Nanobody replacements against a Spongiactinospora DUF397 protein

A tryptophan on a beta strand is the landmark of this site on the target, a DUF397 domain-containing protein from Spongiactinospora. The binder is a 126-residue nanobody. All structures here are computed, and whether binding goes up or down is a prediction that no measurement has checked.

Target sequence: MGNNNGRIKVEVSPLGTGRWLRIWEISDPTSAGVHMSRAGFTTWLEAVKEGAFTPEEHYDLLRLNIGDLVAGARTTVVTTPASWKRFVADAEKGHFDEYTART

Starting nanobody: QVQLQESGGGLVAAGGSLRLSCAASGNVDSIEIIGWYRQAPGKERELVASIVSFGQLLYADSVKGRFTISRDNAKNTVYLAMASLKPEDTAVYYCAAMPKDNDSDNVVDPKGYDYWGQGTQVTVSS

Predicted complex (target, then binder):
């Protein structure tokens, strides 16, 4: 079980142009996060809401293998089961819908 | 405007290595993403590897662990180091770039890339 101060955060990336979102676990002090295009995020968010995305278990943590998905271009966010459960619940409530691709 | 020129293709035996180069010229500061696509006979162009202006790398699953993309900013050149080559890596390899002012939210779709090189053939024999 992860600590209760953890959270998966989605934000417009401070890097690059405005097409990039940063996804990261705020309780991980080493996390650079994943920078993912809005289109990639849109596809992933729908999979999360449908229950079609399952994090990889790694000891007592979770690895989110995410990124832009046409040819399998992915990287990893390490998070906790508690952060993940909260993220899924918030996603189902539409909390992250504002970040999806504008087209 | 940006011009891209590939080099380094050729014939190589399976298990071998090759390094492709893509020299960029013109308004190179306008590039947000630069990388490599490949097209095998009878197939569509597919992303191989790319590098984003802020340093994040993208790799196709099929080449991850065997190919390495890198950049020399002093020479405005992107390299694709290919190792453990297989016959299925046989394709024309294209350098491609997406400029910063492109409004596409899809960074993997080749339709979002405005600049393309002429291609360089890589042939991997058994």
């Amino acid at each position: 079980m992860g600590n209760n101060n953890g959270r998966i955060k989605v934000e417009v990336s401070p890097l690059g142009t405005g097409r990039w979102l940063r996804i990261w676990e705020i309780s991980d002090p080493t996390s650079a996060g994943v920078h993912m295009s809005r289109a990639g995020f849109t596809t992933w968010l729908e999979a999360v809401k449908e229950g079609a995305f399952t994090p990889e278990e790694h000891y007592d943590l979770l690895r989110l293998n995410i990124g832009d998905l046409v040819a399998g271009a992915r990287t990893t966010v390490v998070t906790t089961p508690a952060s993940w459960k909260r993220f899924v619940a918030d996603a189902e409530k539409g909390h992250f819908d504002e970040y999806t691709a504008r087209t | 405007q940006v011009q891209l020129q590939e080099s380094g293709g050729g014939l190589v035996a399976a298990g071998g290595s090759l390094r492709l180069s893509c020299a960029a010229s013109g308004n190179v500061d306008s590039i947000e993403i630069i990388g490599w696509y490949r097209q095998a006979p009878g197939k569509e162009r597919e992303l191989v590897a790319s590098i984003v202006s802020f340093g994040q790398l993208l790799y196709a699953d099929s080449v991850k662990g065997r190919f390495t993309i890198s950049r020399d900013n002093a020479k405005n050149t992107v390299y694709l180091a290919m190792a453990s080559l297989k016959p299925e890596d046989t394709a024309v390899y294209y350098c491609a770039a997406m400029p910063k002012d492109n409004d596409s939210d899809n960074v993997v779709d080749p339709k979002g890339y405005d600049y393309w090189g002429q291609g360089t053939q890589v042939t991997v024999s058994s």

Numbering runs sequentially along each chain, without an antibody scheme. At the start, the target's Trp20 is surrounded by the binder's Glu32 and Ile33 (CDR1), Val52 and Phe54 (CDR2), and Val107 (CDR3). Every replacement is in the binder, and each mutant is built on and compared with the template, meaning the best design so far.

1. With S50H in CDR2, the predicted affinity for the target rises. Neither serine nor histidine makes a steady target contact here, and the binder's Glu32 loses its packing against target Trp20, so the contacts don't explain the gain. His50 joins the template.

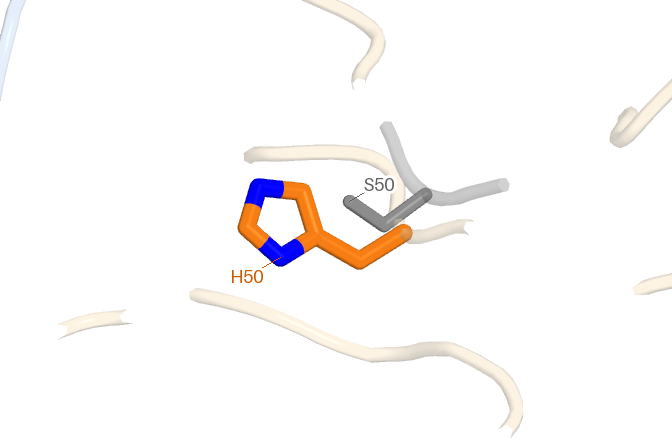
S50H, with no target residue close enough to draw; in close-ups, old side chains are gray, new ones orange and target residues blue. The close-ups each come from a single predicted structure, whose polar contacts are dashed; the text goes by what most predictions agree on, which may be fewer bonds.

2. Versus the template, the F54V plus V107Y mutant is probably a far weaker binder. Phe54 had covered target Leu15, Gly16, Trp20 and His35, while Val107 met Trp20, Ser37 and Asp68. The mutant cannot be placed reliably. Shrinking one neighbor of the tryptophan and enlarging another could each spoil the fit.

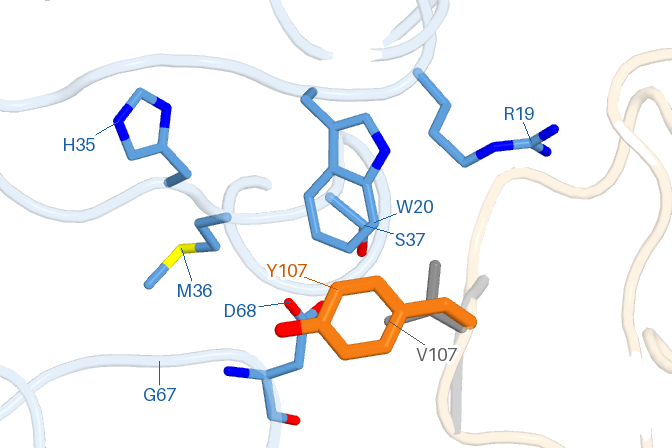
V107Y laid onto the earlier pose, near target Trp20, Ser37 and Asp68.

3. Under E32D and V52W, predicted binding is worse. Asp32 keeps the salt bridge to target Arg19 and the hydrogen bond to Trp20, but the shorter side chain loses Thr17. Trp52 extends beyond Trp20 to His35 and Met36, while the binder's Phe54, Asp105 and Val107 each shed some contact. The added bulk may displace its neighbors.

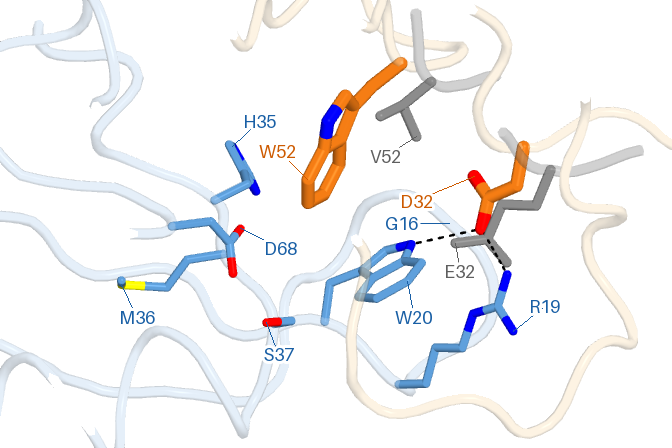
E32D and V52W among target Arg19, Trp20, His35 and Met36.

4. For F54M with K100S, the computed verdict is strongly unfavorable. No dependable pose emerges. The replacements remove the aromatic ring beside target Trp20 and the CDR3 lysine that lay against Thr17, and either loss could matter.

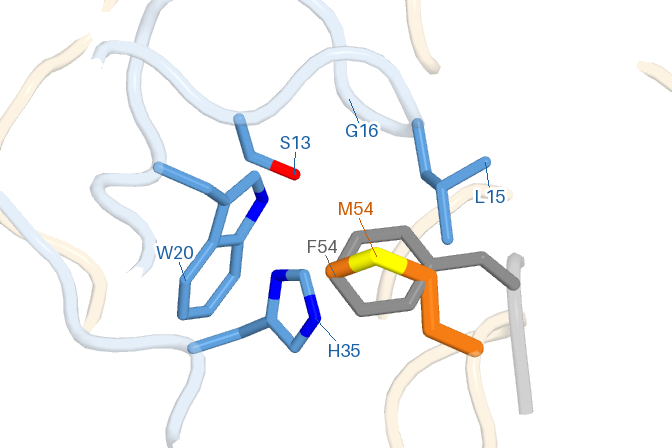
F54M with target Leu15, Gly16, Trp20 and His35.

5. With L58G and N102S, predicted affinity goes up. In CDR2, Leu58 had rested against target Asp68 and Leu69, whereas glycine only grazes Leu69. In CDR3, Ser102 keeps the backbone hydrogen bond to target Arg19. Less bulk at 58 may let the surfaces settle together, though neither replacement is tested alone. Both are carried forward.

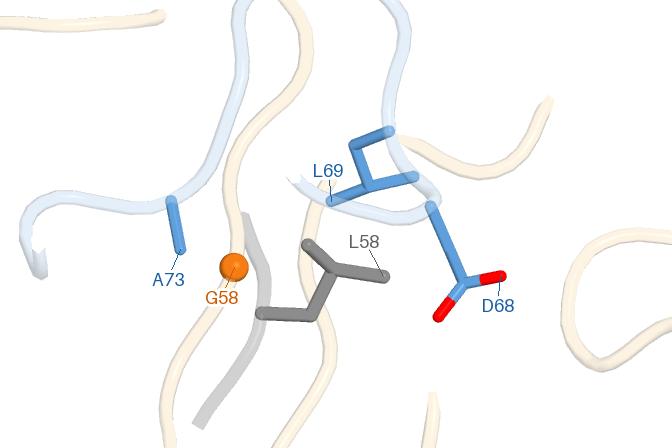
L58G beside target Asp68, Leu69 and Ala73.

6. Against the template, the Q56M plus V107I mutant is expected to bind far more weakly. Met56 in CDR2 touches target Trp20 and His35 but cannot make glutamine's hydrogen bond to the His35 backbone. Ile107 keeps valine's partners, which makes the lost hydrogen bond the likelier cause.

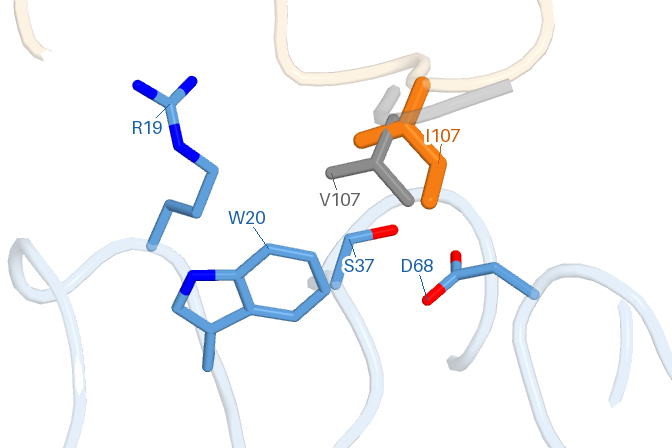
V107I with target Arg19, Trp20, Ser37 and Asp68.

7. Under Y59S and V107I, modelled binding is better. Tyr59 in CDR2 had leaned on target Arg74. Ser59 instead pairs backbone to backbone with Val70 and Ala71, and its hydroxyl bonds to the Ala71 backbone. The binder's framework Lys64 gains contact with Ala71 and its Val108 leaves Asp68, as also happens in mutant 6. Ile107 keeps the same partners, so the new hydrogen bonds are the plausible source of the gain. Both replacements enter the template.

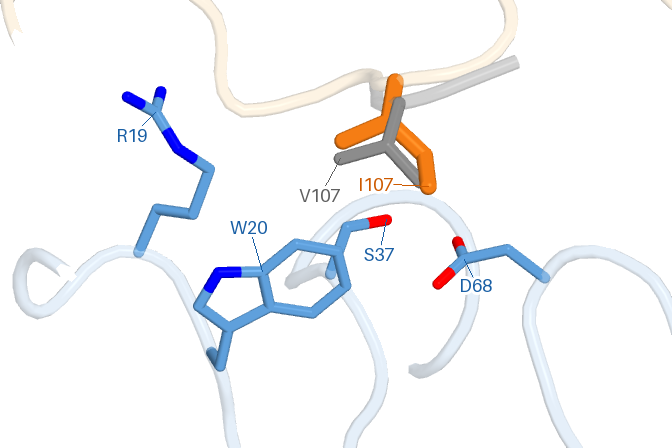
V107I facing target Trp20, Ser37 and Asp68.

8. Looking at E32Y with M98W, the predicted verdict is very unfavorable. The complex has no trustworthy arrangement. Glu32 had hydrogen bonded to target Thr17 and Trp20 and paired with Arg19, a charge interaction tyrosine cannot supply. Met98 in CDR3 only brushed Arg19, and a tryptophan there may add crowding.

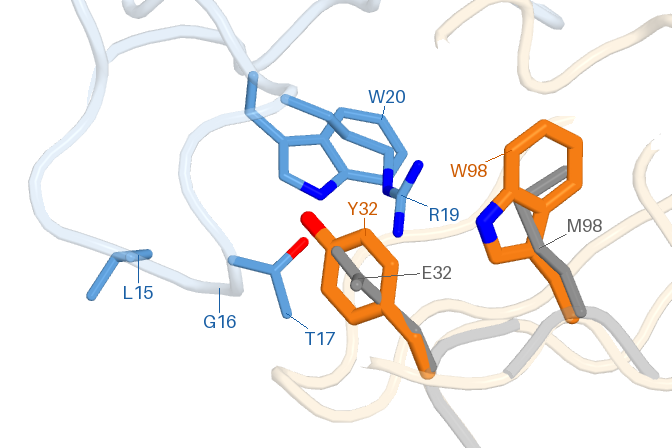
E32Y and M98W laid onto the earlier pose, near target Thr17, Arg19 and Trp20.

9. With F54H and L57S, predicted affinity falls sharply. His54 still meets target Leu15, Trp20 and His35 but loses Gly16, while CDR2 position 57 was only in light contact to begin with. The binder's Lys64 and Asp105 also lose contacts. A smaller, more polar ring may cover this patch poorly.

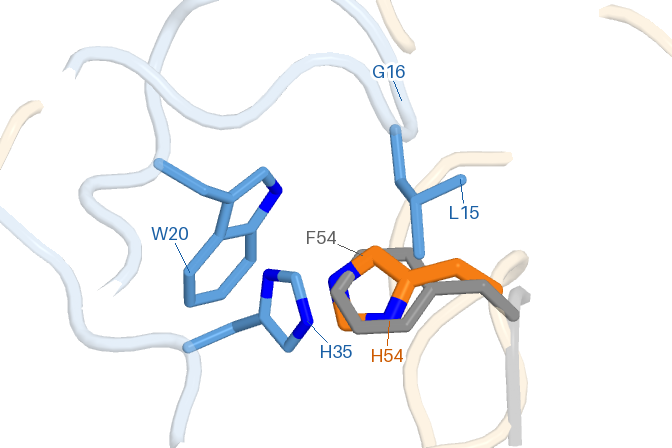
F54H with target Leu15, Gly16, Trp20 and His35.

10. Versus the template, S59M is probably a much weaker binder. Methionine merely skims target Leu69, Val70 and Ala71. Serine's hydrogen bonds vanish, as does the binder's Lys64 contact with Ala71. This lone replacement shows that position 59 matters in the model, presumably through its close polar fit to the loop.

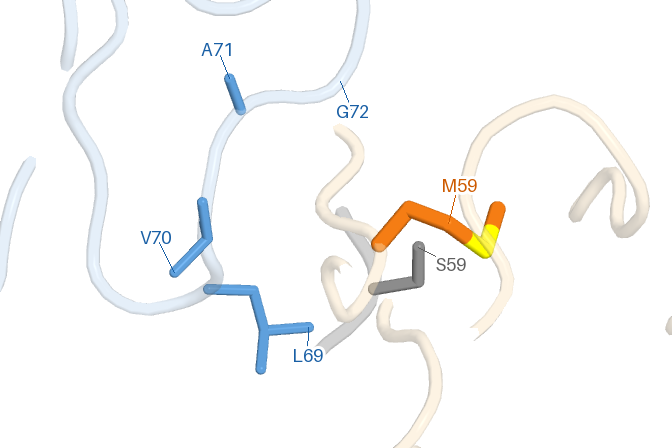
S59M near target Leu69, Val70, Ala71 and Gly72.

11. Under S59V and I107V, predicted binding is worse. Val107 meets the same target residues as isoleucine, and the binder's Val108 regains Asp68. Val59 is small but has no hydroxyl and loses the hydrogen bonds to target Val70 and Ala71, suggesting that small size alone is insufficient.

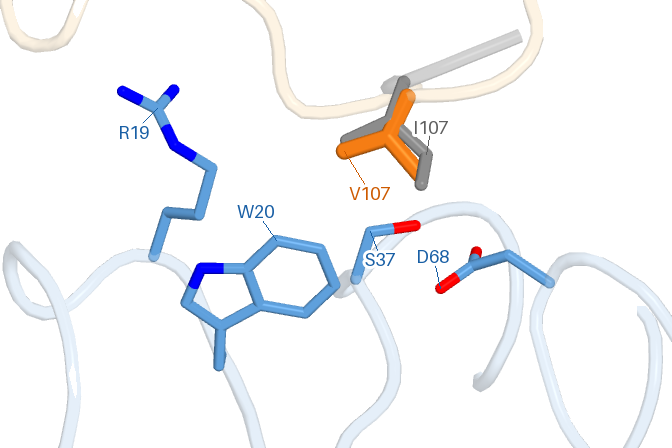
I107V with target Arg19, Trp20, Ser37 and Asp68.

12. For S59W with S102D, the modelled verdict is strongly unfavorable. Trp59 keeps the backbone bond to target Val70 and touches Gly72, but loses the bonds to Ala71. Asp102 adds a salt bridge to Arg19, while the binder's Ser104 loses its bond to that arginine. The new charge pair apparently cannot offset the losses.

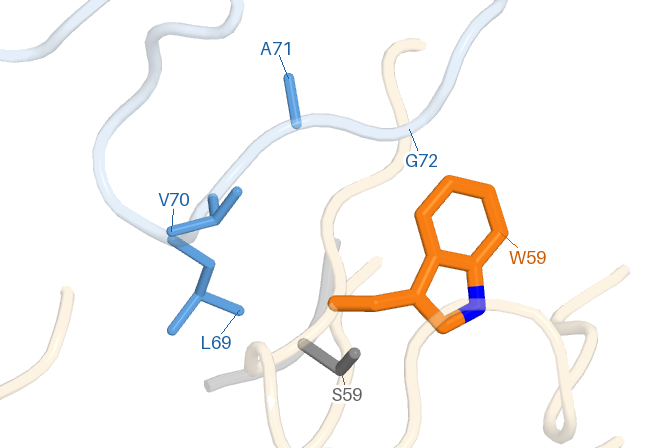
S59W beside target Leu69, Val70, Ala71 and Gly72.

13. With S59K and S104N, expected affinity drops steeply. Lys59 also keeps Val70 and loses Ala71, and it puts a positive charge near target Arg74. Asn104 in CDR3 preserves the backbone bond to Arg19, so suspicion falls mainly on the lysine.

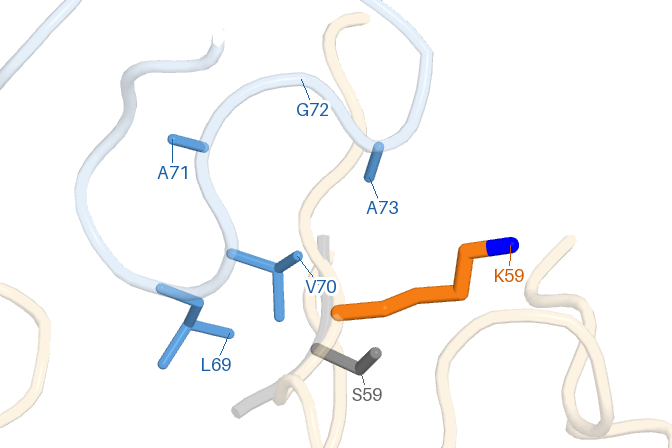
S59K along the target loop from Leu69 to Ala73.

14. Compared with the template, the F54P plus P99G mutant is probably far weaker. It finds no convincing pose. Proline cannot reproduce phenylalanine's broad cover of target Leu15, Gly16, Trp20 and His35. Pro99 hardly touched Arg19, but glycine there may loosen CDR3.

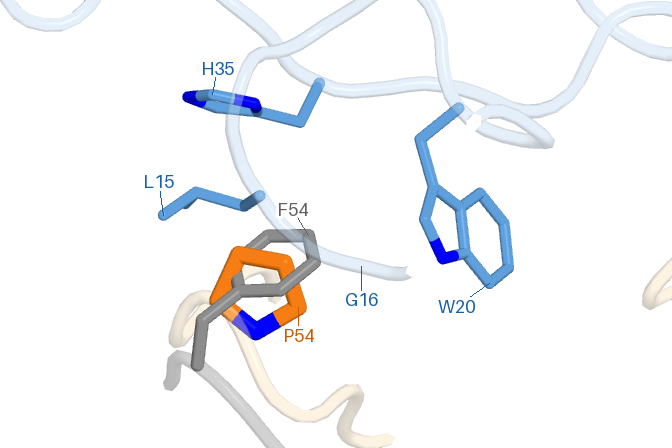
F54P with target Leu15, Gly16, Trp20 and His35.

15. Under S59T and S104R, predicted binding is essentially unaffected. Threonine loses the bond to target Val70 but keeps both the backbone and hydroxyl bonds to Ala71, which points to Ala71 as the more important partner. Arg104 still bonds to target Arg19 through its backbone. The template stays as it is.

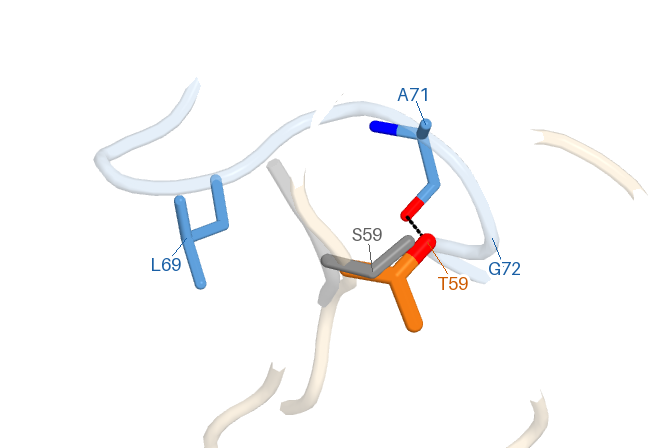
S59T near target Leu69, Ala71 and Gly72.

16. Looking at K100D with S104R, the computed verdict is about neutral. Asp100 gives up lysine's packing against target Thr17 and its backbone bond to Arg19, while Arg104 keeps its own. Lys100 seems dispensable here, hinting that F54M was the larger problem in mutant 4. Neither replacement is kept.

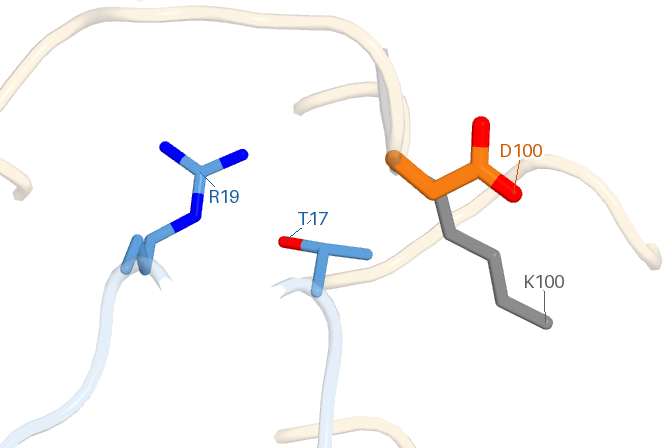
K100D near target Thr17 and Arg19.

17. With N106S and I107V, predicted affinity rises. Asn106 in CDR3 had rested on target Ala39, while serine only brushes Ser37 and Ala39. Val107 holds Trp20 and Asp68 but lets go of Ser37. These lighter contacts don't account for the gain. The pair becomes part of the template.

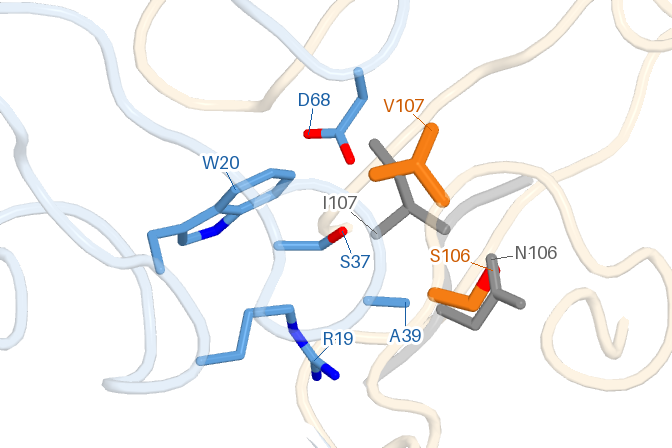
N106S and I107V with target Trp20, Ser37, Ala39 and Asp68.

18. Versus the template, S59D is probably a far weaker binder. Aspartate forms a salt bridge with target Arg74 but abandons the hydrogen bonds to Val70 and Ala71, and the binder's Lys64 leaves Ala71. Close backbone pairing appears to be worth more here than a complementary charge.

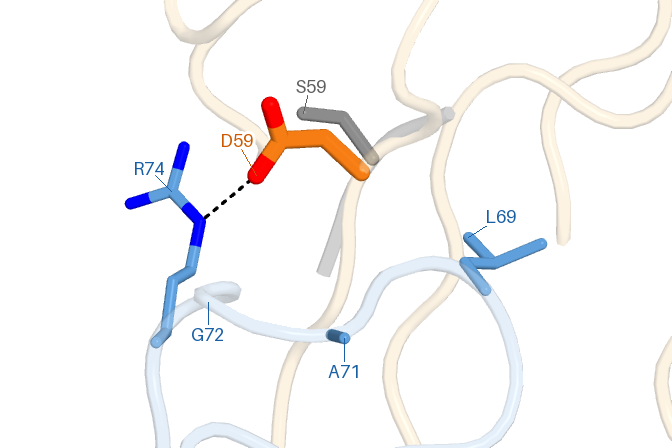
S59D with target Leu69, Ala71, Gly72 and Arg74.

19. Under F54L and S104T, modelled binding is much worse. Leu54 reaches target Leu15 and Trp20 but misses Gly16 and His35, suggesting that a greasy side chain without the flat ring is not enough. Thr104 also loses the backbone bond to Arg19, so the blame may be shared.

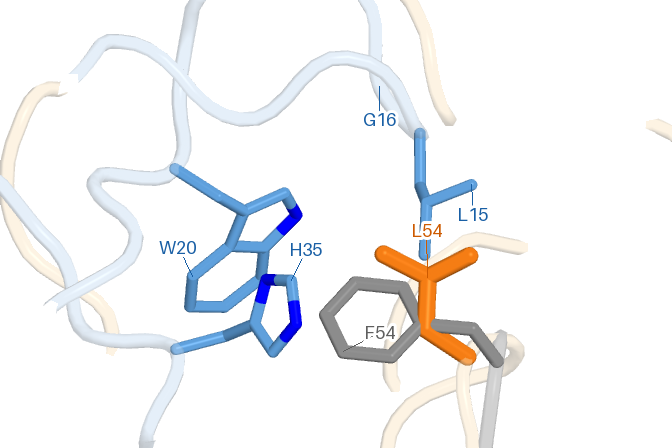
F54L with target Leu15, Gly16, Trp20 and His35.

The best design overall is mutant 17, predicted to bind far better than the start and with a confidently modelled interface. It carries S50H, L58G, Y59S, N102S and N106S, with position 107 back at valine. In this complex, the binder's His50 and framework Leu47 both contact target Leu69.

Final nanobody: QVQLQESGGGLVAAGGSLRLSCAASGNVDSIEIIGWYRQAPGKERELVAHIVSFGQLGSADSVKGRFTISRDNAKNTVYLAMASLKPEDTAVYYCAAMPKDSDSDSVVDPKGYDYWGQGTQVTVSS

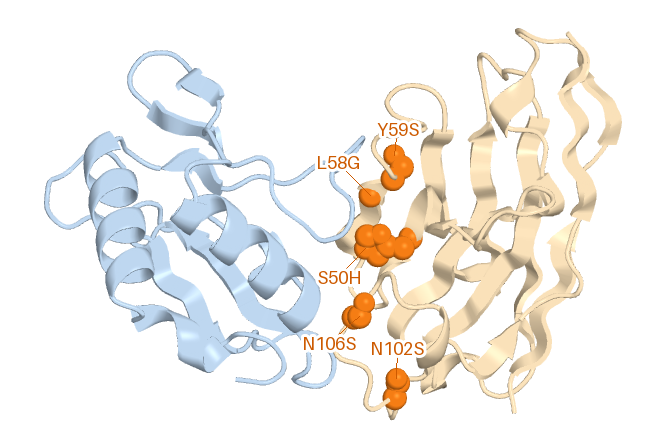
The final complex, with the target pale blue, the binder pale orange and side chains that differ from the start as orange spheres.

Around the target's Trp20, the predictions favor phenylalanine at binder position 54, compact hydrophobic residues at 52 and 107, and glutamate at 32 to reach Thr17, Arg19 and Trp20 together. They also favor Gln56 for its bond to the target's His35 backbone. Every mutant that replaces Phe54, Glu32 or Gln56 fares worse, although each carries a second replacement. CDR3 holds target Arg19 through backbone bonds at 100, 102 and 104, leaving some freedom in those side chains.

At the target's Val70 and Ala71, the predictions favor a small hydroxyl side chain at binder position 59, with serine working and threonine apparently tolerated. His50 is favored too, as are small residues at 58 and 106, though those two are only tested in pairs. What to avoid is a bulky, charged or purely hydrophobic residue at 59, extra bulk around Trp20, and any salt bridge gained at the expense of the hydrogen bonds to Ala71.